User: How can a small helical binder grip a surface where a few greasy side chains lie among lysines, glutamate and polar amides? The target is a bacterial superoxide dismutase, possibly just one domain of it.

Target sequence: MKRISMILILLASFLYSHCQIPCGIYDDNAKVKEMLQDVATIKKALNSISELSKKKDAQSYNQLIRWVNNKEAHSQNIIATISDYFLTQRVKESQKDYVQRLKEHHKVIIDAMKTKQNSDMKYANELEKSILKLVK

Starting binder sequence: NEARRRYKELIMDFWEASVEGDDALVERLYREFMELKRKHPEPEYQGDFEIFDVLVGRYEEARQ

Predicted structure:
């Protein structure tokens, strides 16, 4: 009797976990967290680039190039998240605030492109700010 | 929804204070967020809690 009750409770919990949270809102904030992690990596790359750019040896040059590639890859991940998730699935013409949503999401893409094109921390901060404006 | 608006404001203000290095303001905003969470702990704000936790962790790491 106790074991049967525990099994029924576990099964109910499992079913509730699949249906408890409205899928769109939870998924949106999970994607925002992913993009914030991309920004954290971009900022670490910028710090490493700044330090390595002061050195002149071949090993430091190799490490610097790897950090630049890493920064650009994470900036591109943010662009892909905006394009493939938000613009494709969440920003819809039927929404009352559709134009404002388009502007906010495009701003993230612009800011991400600037972090690919530049080594200045100010661009990573501006990107982070525009990502945070997407929080619902 | 006033609680959702307030969570969004606190998240942005906390981030700005953190970037500017205003530790006293960061501490005050942390306390404000925790008080709002005490009053409005509903599951619909779980995303806001998780975003704030990310920002707090980033601030604490940067101070190391």
């Amino acid at each position: 009797m106790k074991r049967i009750s525990m099994i029924l409770i576990l099964l109910a919990s499992f079913l509730y976990s699949h249906c408890q949270i409205p899928c769109g809102i939870y998924d949106d904030n999970a994607k925002v967290k992913e993009m914030l992690q991309d920004v954290a990596t971009i900022k670490k790359a910028l710090n490493s680039i700044s330090e390595l750019s002061k050195k002149k040896d071949a090993q430091s040059y190799n490490q610097l190039i790897r950090w630049v590639n890493n920064k650009e890859a994470h900036s591109q991940n943010i662009i892909a998240t905006i394009s493939d998730y938000f613009l494709t699935q969440r920003v819809k013409e039927s929404q009352k605030d559709y134009v404002q949503r388009l502007k906010e999401h495009h701003k993230v893409i612009i800011d991400a492109m600037k972090t690919k094109q530049n080594s200045d921390m100010k661009y990573a901060n501006e990107l982070e700010k525009s990502i945070l404006k997407l929080v619902k | 929804n006033e609680a959702r608006r307030r969570y969004k404001e606190l998240i942005m203000d906390f981030w700005e204070a953190s970037v500017e290095g205003d530790d006293a303001l960061v501490e005050r905003l942390y306390r404000e967020f925790m008080e709002l969470k005490r009053k409005h702990p509903e599951p619909e704000y779980q995303g806001d809690f998780e975003i704030f936790d990310v920002l707090v962790g980033r601030y604490e790491e940067a101070r190391q």

Reply: It has to cover the hydrophobic patch while accommodating the charges around it. The target's Val32, Leu36, Leu132 and Val135 form that patch, bordered by Lys33, Lys43, Lys44, Glu128 and Lys136. The binder meets them with its first and third helices. All structures and binding effects discussed here come from prediction rather than measurement. Each variant is compared with its parent, the best design up to that point.

User: What happens with the binder's Gly47 to Ala, Leu55 to Glu and Arg58 to Lys?

Reply: The variant ranks far worse. In the parent's third helix, Leu55 rests against the target's Leu132, while Arg58 pairs with its Glu128. The variant docks differently, with Glu55 hydrogen bonding to the target's His74 and Lys58 pairing with its Asp38. Ala47 loses glycine's faint contact with the target's Asn29. Putting a charge against the hydrophobic patch is a plausible cause, but the three substitutions cannot be separated.

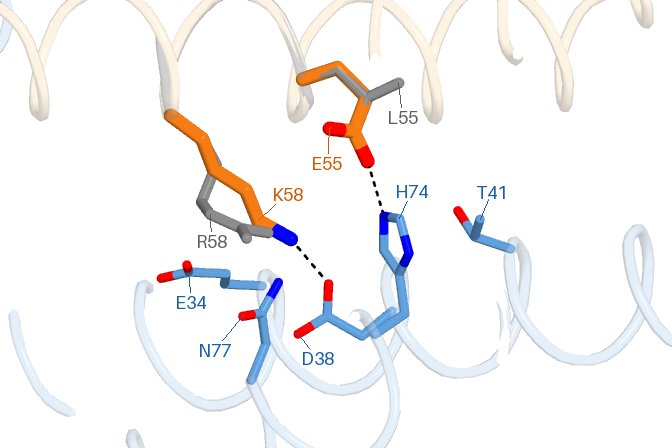
Arg58 to Lys and Leu55 to Glu near the target's Asp38 and His74, with the parent overlaid on the new pose, old side chains gray, new ones orange and target residues blue. Each close-up shows one of several predicted models, with close polar atoms joined by dashes; only those that persist from model to model count as bonds in the text.

User: And Arg58 to Ser alone?

Reply: This ranks better and becomes the parent. Arginine offers a salt bridge to the target's Glu128, a hydrogen bond to the Leu36 backbone and contact with Ala40, but it also holds a positive charge near Lys43. Serine only grazes Ala40. The binder's Val54 gains contact with the target's Gln37, while Met12 loses Lys33. Relief from charge repulsion may outweigh the lost bonds.

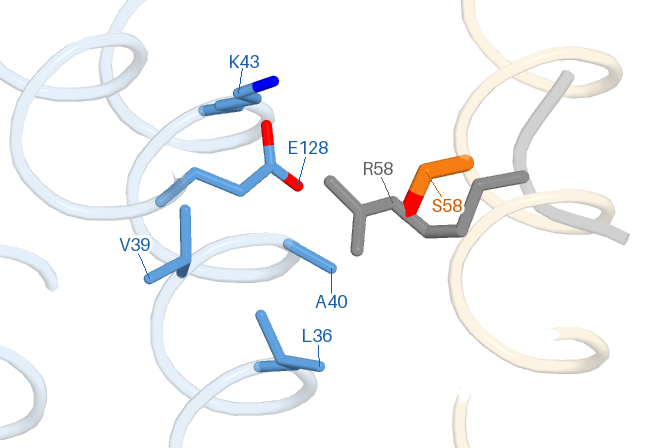
Arg58 to Ser beside the target's Leu36, Ala40, Lys43 and Glu128.

User: What about Glu50 to Asp with Ile51 to Leu?

Reply: The pair is predicted to be very damaging. In the third helix, Glu50 forms a salt bridge with the target's Lys33, which the shorter aspartate hardly reaches. Ile51 nestles among the target's Asn29, Val32, Lys33 and Leu36; leucine gives up Asn29 and Leu36 and picks up Val135. The binder's Gln46 also leaves the target's Tyr26. Both substitutions conserve chemistry, so reach and shape seem to matter here.

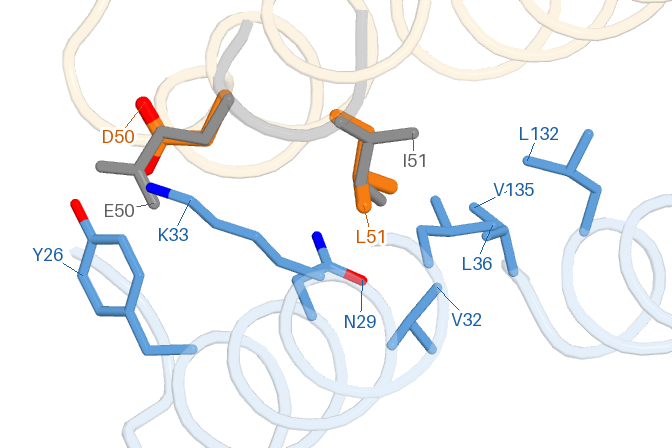
Ile51 to Leu and Glu50 to Asp among the target's Asn29, Val32, Lys33 and Leu36.

User: How about Glu50 to Trp and Ile51 to Val?

Reply: That variant ranks far worse. Trp50 lies against the target's Tyr26, Asn29 and Ala30 but cannot form the Lys33 salt bridge. The smaller Val51 touches Leu36 and Val135, losing Asn29, Val32 and Lys33. The new aromatic contacts apparently do not make up for what is lost.

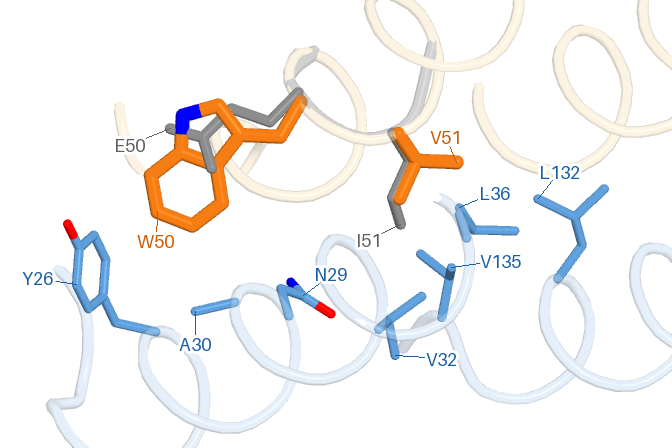
Ile51 to Val and Glu50 to Trp near the target's Tyr26, Asn29, Leu36 and Val135, with the parent overlaid on the new pose.

User: In the first helix, what do Arg4 to Leu and Val19 to Asp do?

Reply: Together they rank worse. Leu4 keeps arginine's contact with the target's Lys136, but Asp19 only brushes Asn125, which valine sits against. The binder's Val54 also loses the target's Gln37. Aspartate may be unwelcome in the vicinity of the target's Glu128, though either substitution could be responsible.

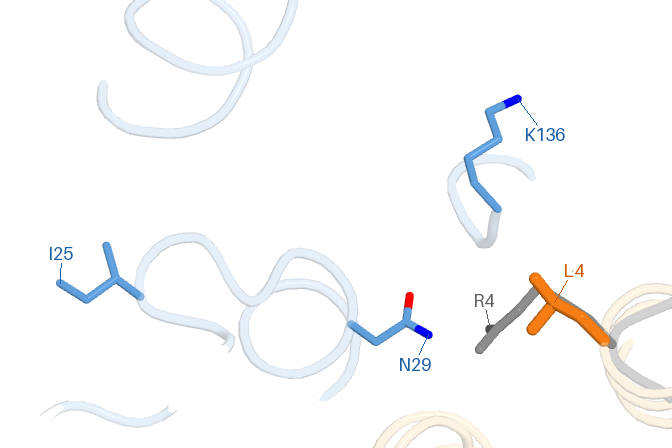
Arg4 to Leu near the target's Ile25, Asn29 and Lys136.

User: What of Ile51 to Lys, Ser58 to Ala and Glu61 to Ser?

Reply: The combination ranks far worse, and the prediction finds no reliable docking arrangement. Judging from the parent, lysine would bring a charge against the target's Val32 and Leu36, close to Lys33. Ser61 would forfeit the salt bridge that Glu61 makes with the target's Lys44. Ala58 looks milder, but its share is unknown.

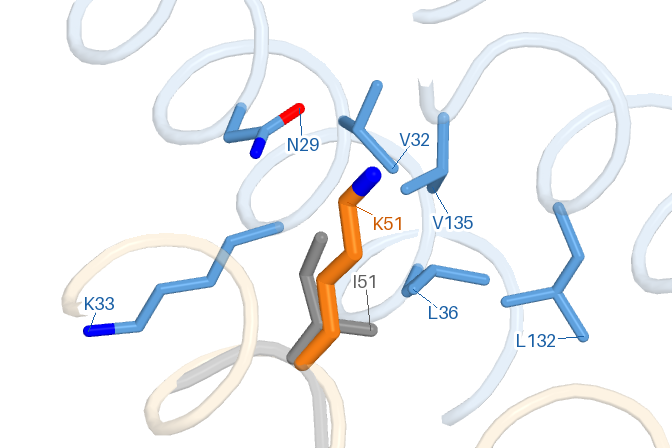
Ile51 to Lys near the target's Val32, Lys33 and Leu36, with the variant overlaid on the parent's pose.

User: How do Ile11 to Ala and Ser58 to Asn fare?

Reply: They are predicted to be tolerated, ranking about level with the parent, which stays. Either residue at binder position 11 only skims the target's Leu132. Asn58 touches Ala40 and hydrogen bonds to Glu128 and the Leu36 backbone, much as arginine does but without the charge. The binder's Leu55 gains contacts, while Glu61 loses its salt bridge to the target's Lys44. These changes may offset one another.

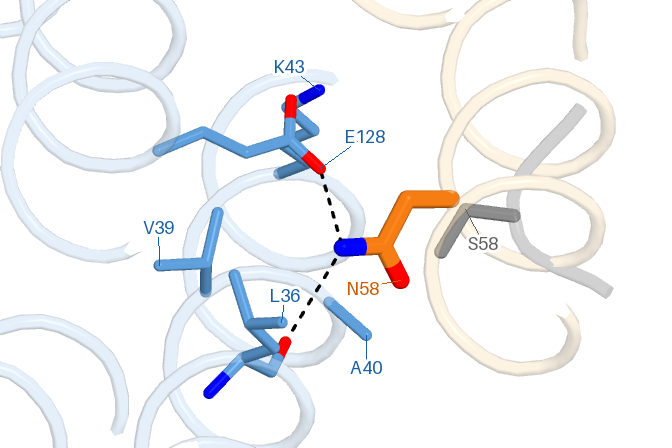
Ser58 to Asn beside the target's Leu36, Ala40 and Glu128.

User: And Lys8 to Trp, Glu50 to Met and Ser58 to Trp?

Reply: The predicted damage is large, and where the binder sits becomes uncertain. In the parent, Lys8 hydrogen bonds to the backbone of the target's Val135, and Glu50 pairs with Lys33. The substitutions remove both charges, and Trp58 may crowd the target's surface around Ala40. Without a dependable complex, these explanations remain guesses.

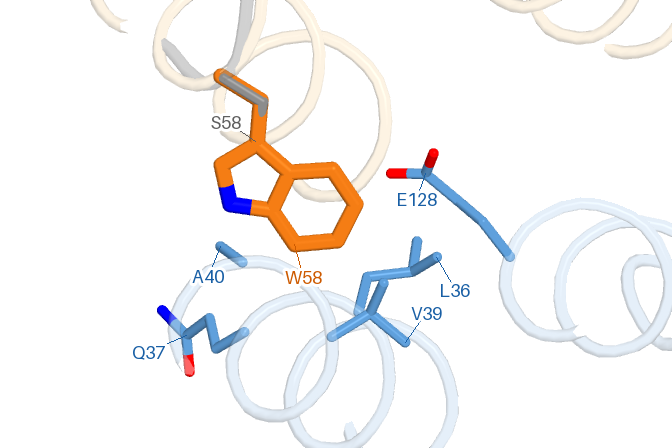
Ser58 to Trp near the target's Leu36, Gln37 and Ala40, with the variant overlaid on the parent's pose.

User: What comes of Lys8 to Arg, Trp15 to Ser and Tyr30 to Gln?

Reply: The ranking is essentially unchanged, so the parent stays. Trp15 covers the target's Asn125, Glu128, Lys129 and Leu132, whereas serine retains just the hydrogen bond to Glu128. The binder's Ile11 and Leu55 gain contact with Leu132 and Glu128 respectively, perhaps compensating. Arg8 keeps the bond to the target's Val135 backbone and leans against that residue, though near the like charge of Lys136. Position 30, in the second helix, makes no lasting target contact either way. The large ring appears dispensable in this combination.

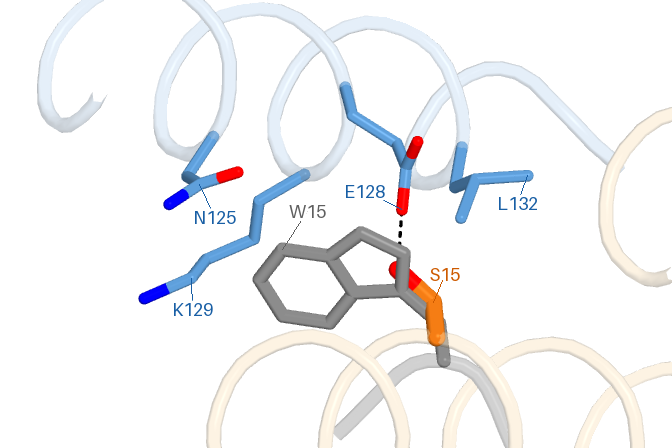
Trp15 to Ser facing the target's Asn125, Glu128, Lys129 and Leu132.

User: What about Met12 to Leu with Ile51 to Val?

Reply: This variant ranks far worse. Leu12 touches the target's Leu132 just as methionine does, but Val51 keeps only Val32 and Lys33, losing Asn29 and Leu36. The binder's Val19 also comes away from the target's Asn125. Underfilling the space at position 51 is the likelier cause, although it is not isolated.

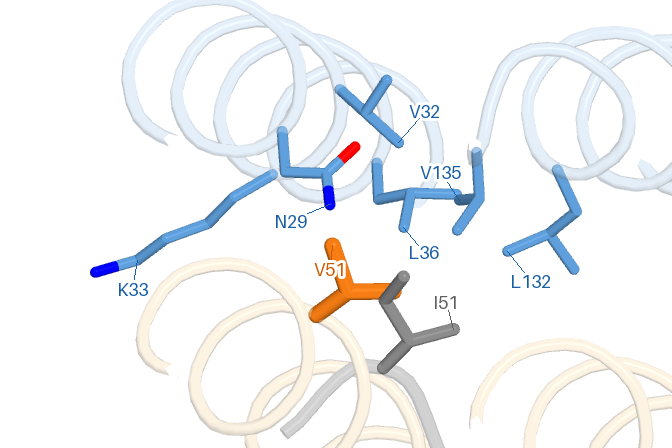
Ile51 to Val among the target's Asn29, Val32, Lys33 and Leu36.

User: And Trp15 to Arg with Val19 to Ser?

Reply: These are predicted to be damaging. Arg15 forms a salt bridge with the target's Glu128 and still touches Lys129 and Leu132, but it loses Asn125, which Ser19 scarcely reaches. Over in the third helix, Glu50 and Ile51 lose the target's Lys33, and Gln46 loses Tyr26. Despite some added contacts, the new salt bridge seems to come at the expense of the other helix's grip.

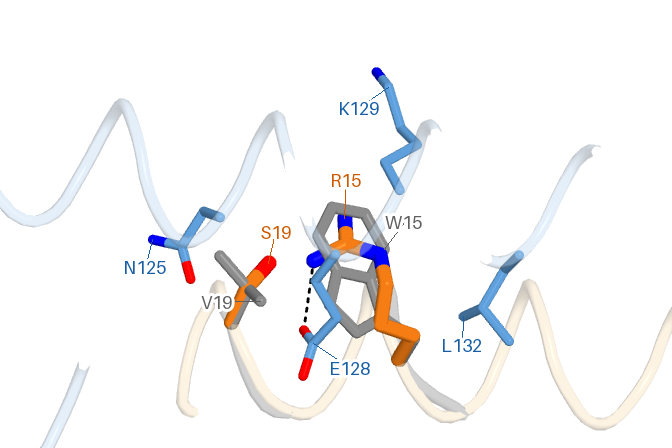
Trp15 to Arg and Val19 to Ser near the target's Asn125, Glu128 and Lys129, with the parent overlaid on the new pose.

User: How do Lys8 to Arg, Met12 to Arg and Trp15 to Ser fare?

Reply: They are predicted to be advantageous, and all three carry forward. Where Met12 simply touches the target's Leu132, Arg12 hydrogen bonds to the backbone of Leu132, Lys133 and Val135. Arginine suits the exposed carbonyls at a helix end, even with Lys136 nearby. Arg8 rests against Val135 without lysine's hydrogen bond, Ser15 keeps the Glu128 bond, and the binder's Ile11 and Leu55 gain contacts. The earlier variant with Arg8 and Ser15 only ranks level, which points to Arg12, although that variant also carries Gln30.

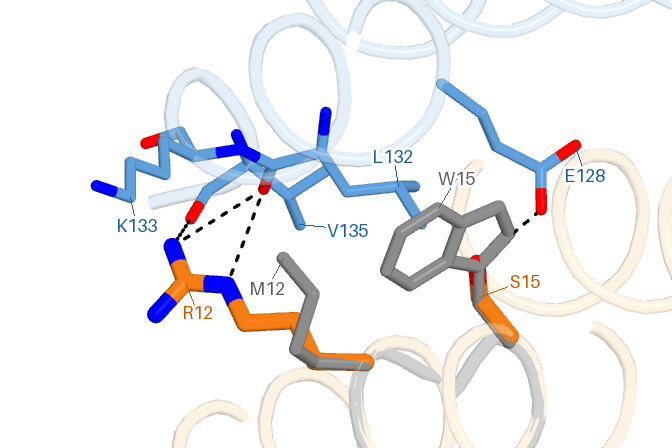
Met12 to Arg and Trp15 to Ser beside the target's Glu128, Leu132, Lys133 and Val135, with the parent overlaid on the new pose.

User: What does Pro41 to Gly do?

Reply: It ranks far worse, with no trustworthy placement of the binder. Pro41 sits in a binder loop and has no stable contact with the target, so contacts do not explain this. Swapping rigid proline for flexible glycine may loosen the loop that positions the third helix.

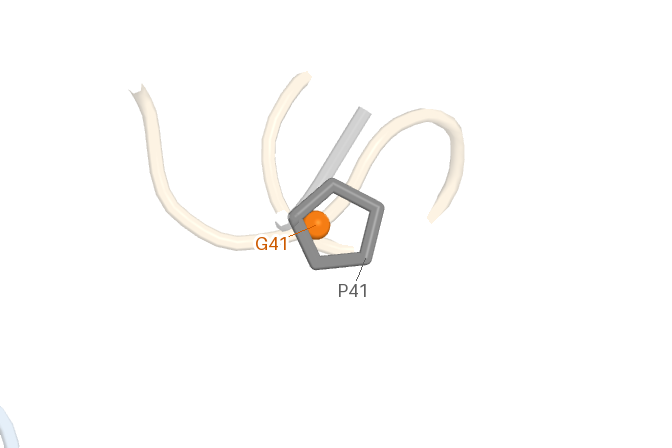
Pro41 to Gly, with the variant overlaid on the parent's pose and no target residue near enough to draw.

User: And Val19 to Asn with Asp48 to Leu?

Reply: The pair ranks better and gives a new parent. Asn19 keeps valine's contact with the target's Asn125 and adds hydrogen bonds to Lys43 and Glu128. An amide can both accept and donate, which suits these opposite charges. Leu48, in the third helix, drops aspartate's hydrogen bond to the target's Asn29 and makes only glancing contacts. The binder's Arg4 gains a bond to the target's Lys136 backbone, Glu50 gains one to Tyr26, and Ile51 reaches Val135, while Arg12 loses its Val135 bond and Leu55 loses Leu36. Asn19 offers the clearer explanation, but the credit belongs to the pair.

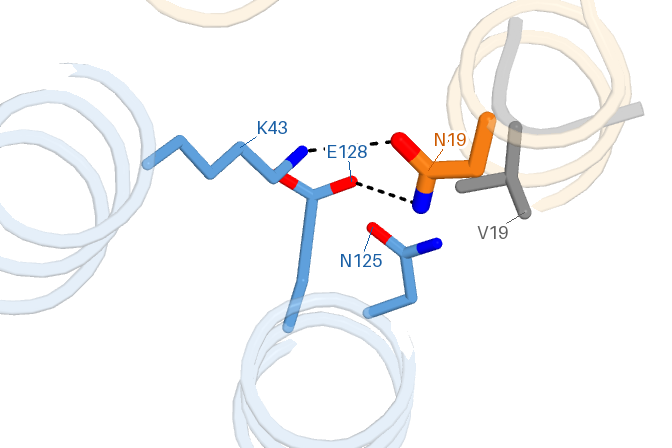
Val19 to Asn among the target's Lys43, Asn125 and Glu128.

User: What about Gln46 to Ser?

Reply: It is predicted to be tolerated, with no real change in rank, and the parent keeps glutamine. Gln46, in the third helix, lies against the target's Tyr26, and serine lets that contact go. The contact evidently contributes little.

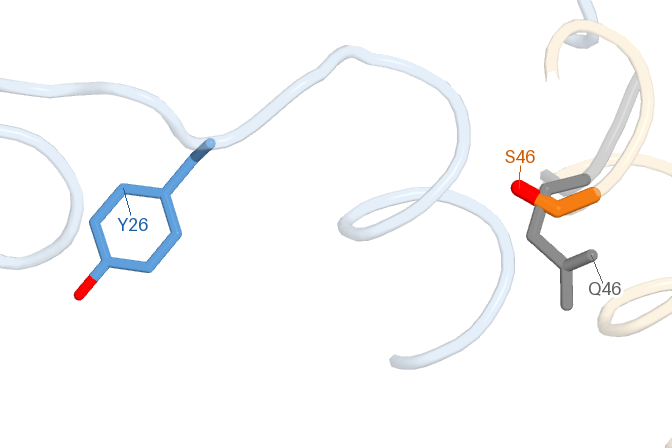
Gln46 to Ser beside the target's Tyr26.

User: What happens with Arg8 to Tyr, Asn19 to Leu and Gly47 to Ala?

Reply: The variant ranks far worse. Leu19 touches the target's Asn125 and Lys129 but cannot hydrogen bond to Lys43 or Glu128. Tyr8 keeps Val135 and loses Lys136. Ala47 presses against Tyr26 and Asn29, which glycine only skirts, and the binder's Gln46 and Glu50 lose their interactions with Tyr26. The added methyl may wedge that end apart, though the lost bonds at position 19 could matter as much.

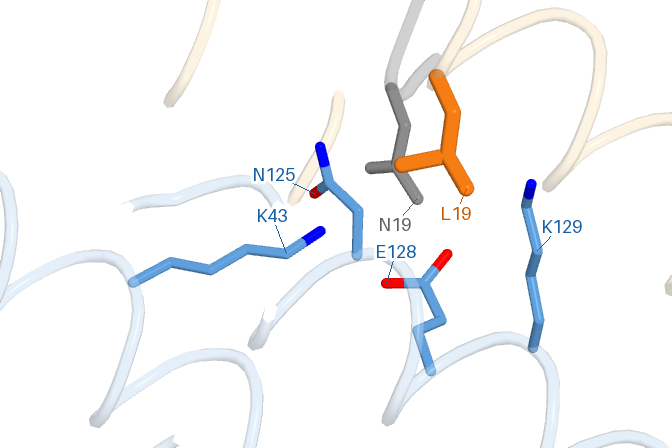
Asn19 to Leu near the target's Lys43, Asn125, Glu128 and Lys129.

User: Which design is best overall?

Reply: It is the one carrying Arg8, Arg12, Ser15, Asn19, Leu48 and Ser58. It ranks far better than the start, with a confidently predicted interface.

Final binder sequence: NEARRRYRELIRDFSEASNEGDDALVERLYREFMELKRKHPEPEYQGLFEIFDVLVGSYEEARQ

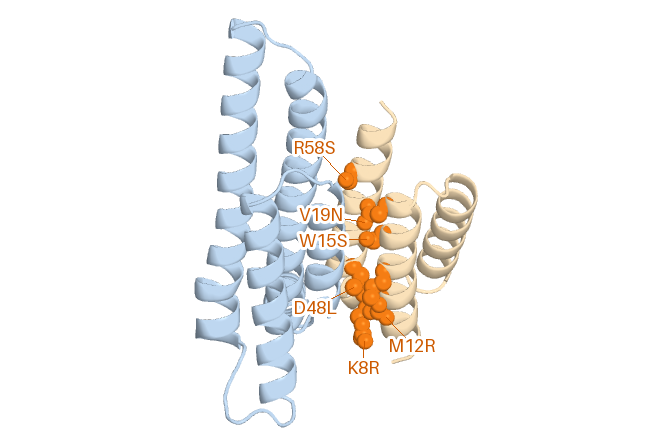
The final complex, with the target pale blue, the binder pale orange and side chains that differ from the start as orange spheres.

User: So what does this target want from a binder?

Reply: The predictions favor a hydrophobic center, with Ile51 against the target's Val32, Leu36 and Val135, Val54 against Leu36, and Ile11 and Leu55 against Leu132. Around it, they favor Glu50 and Glu61 opposite the target's Lys33 and Lys44, Ser15 and Asn19 hydrogen bonding to Glu128, and Arg4 and Arg8 near Lys136. Arg12 arrives in a better-ranked variant, though it is not among the final model's main contacts. Position 58 suits a modest, uncharged residue such as serine or asparagine.

They disfavor arginine at 58, near the target's Lys43, and glycine in place of Pro41. Every variant that alters Glu50, Ile51 or Gly47 also ranks far worse, always alongside other substitutions, so those residues are best kept.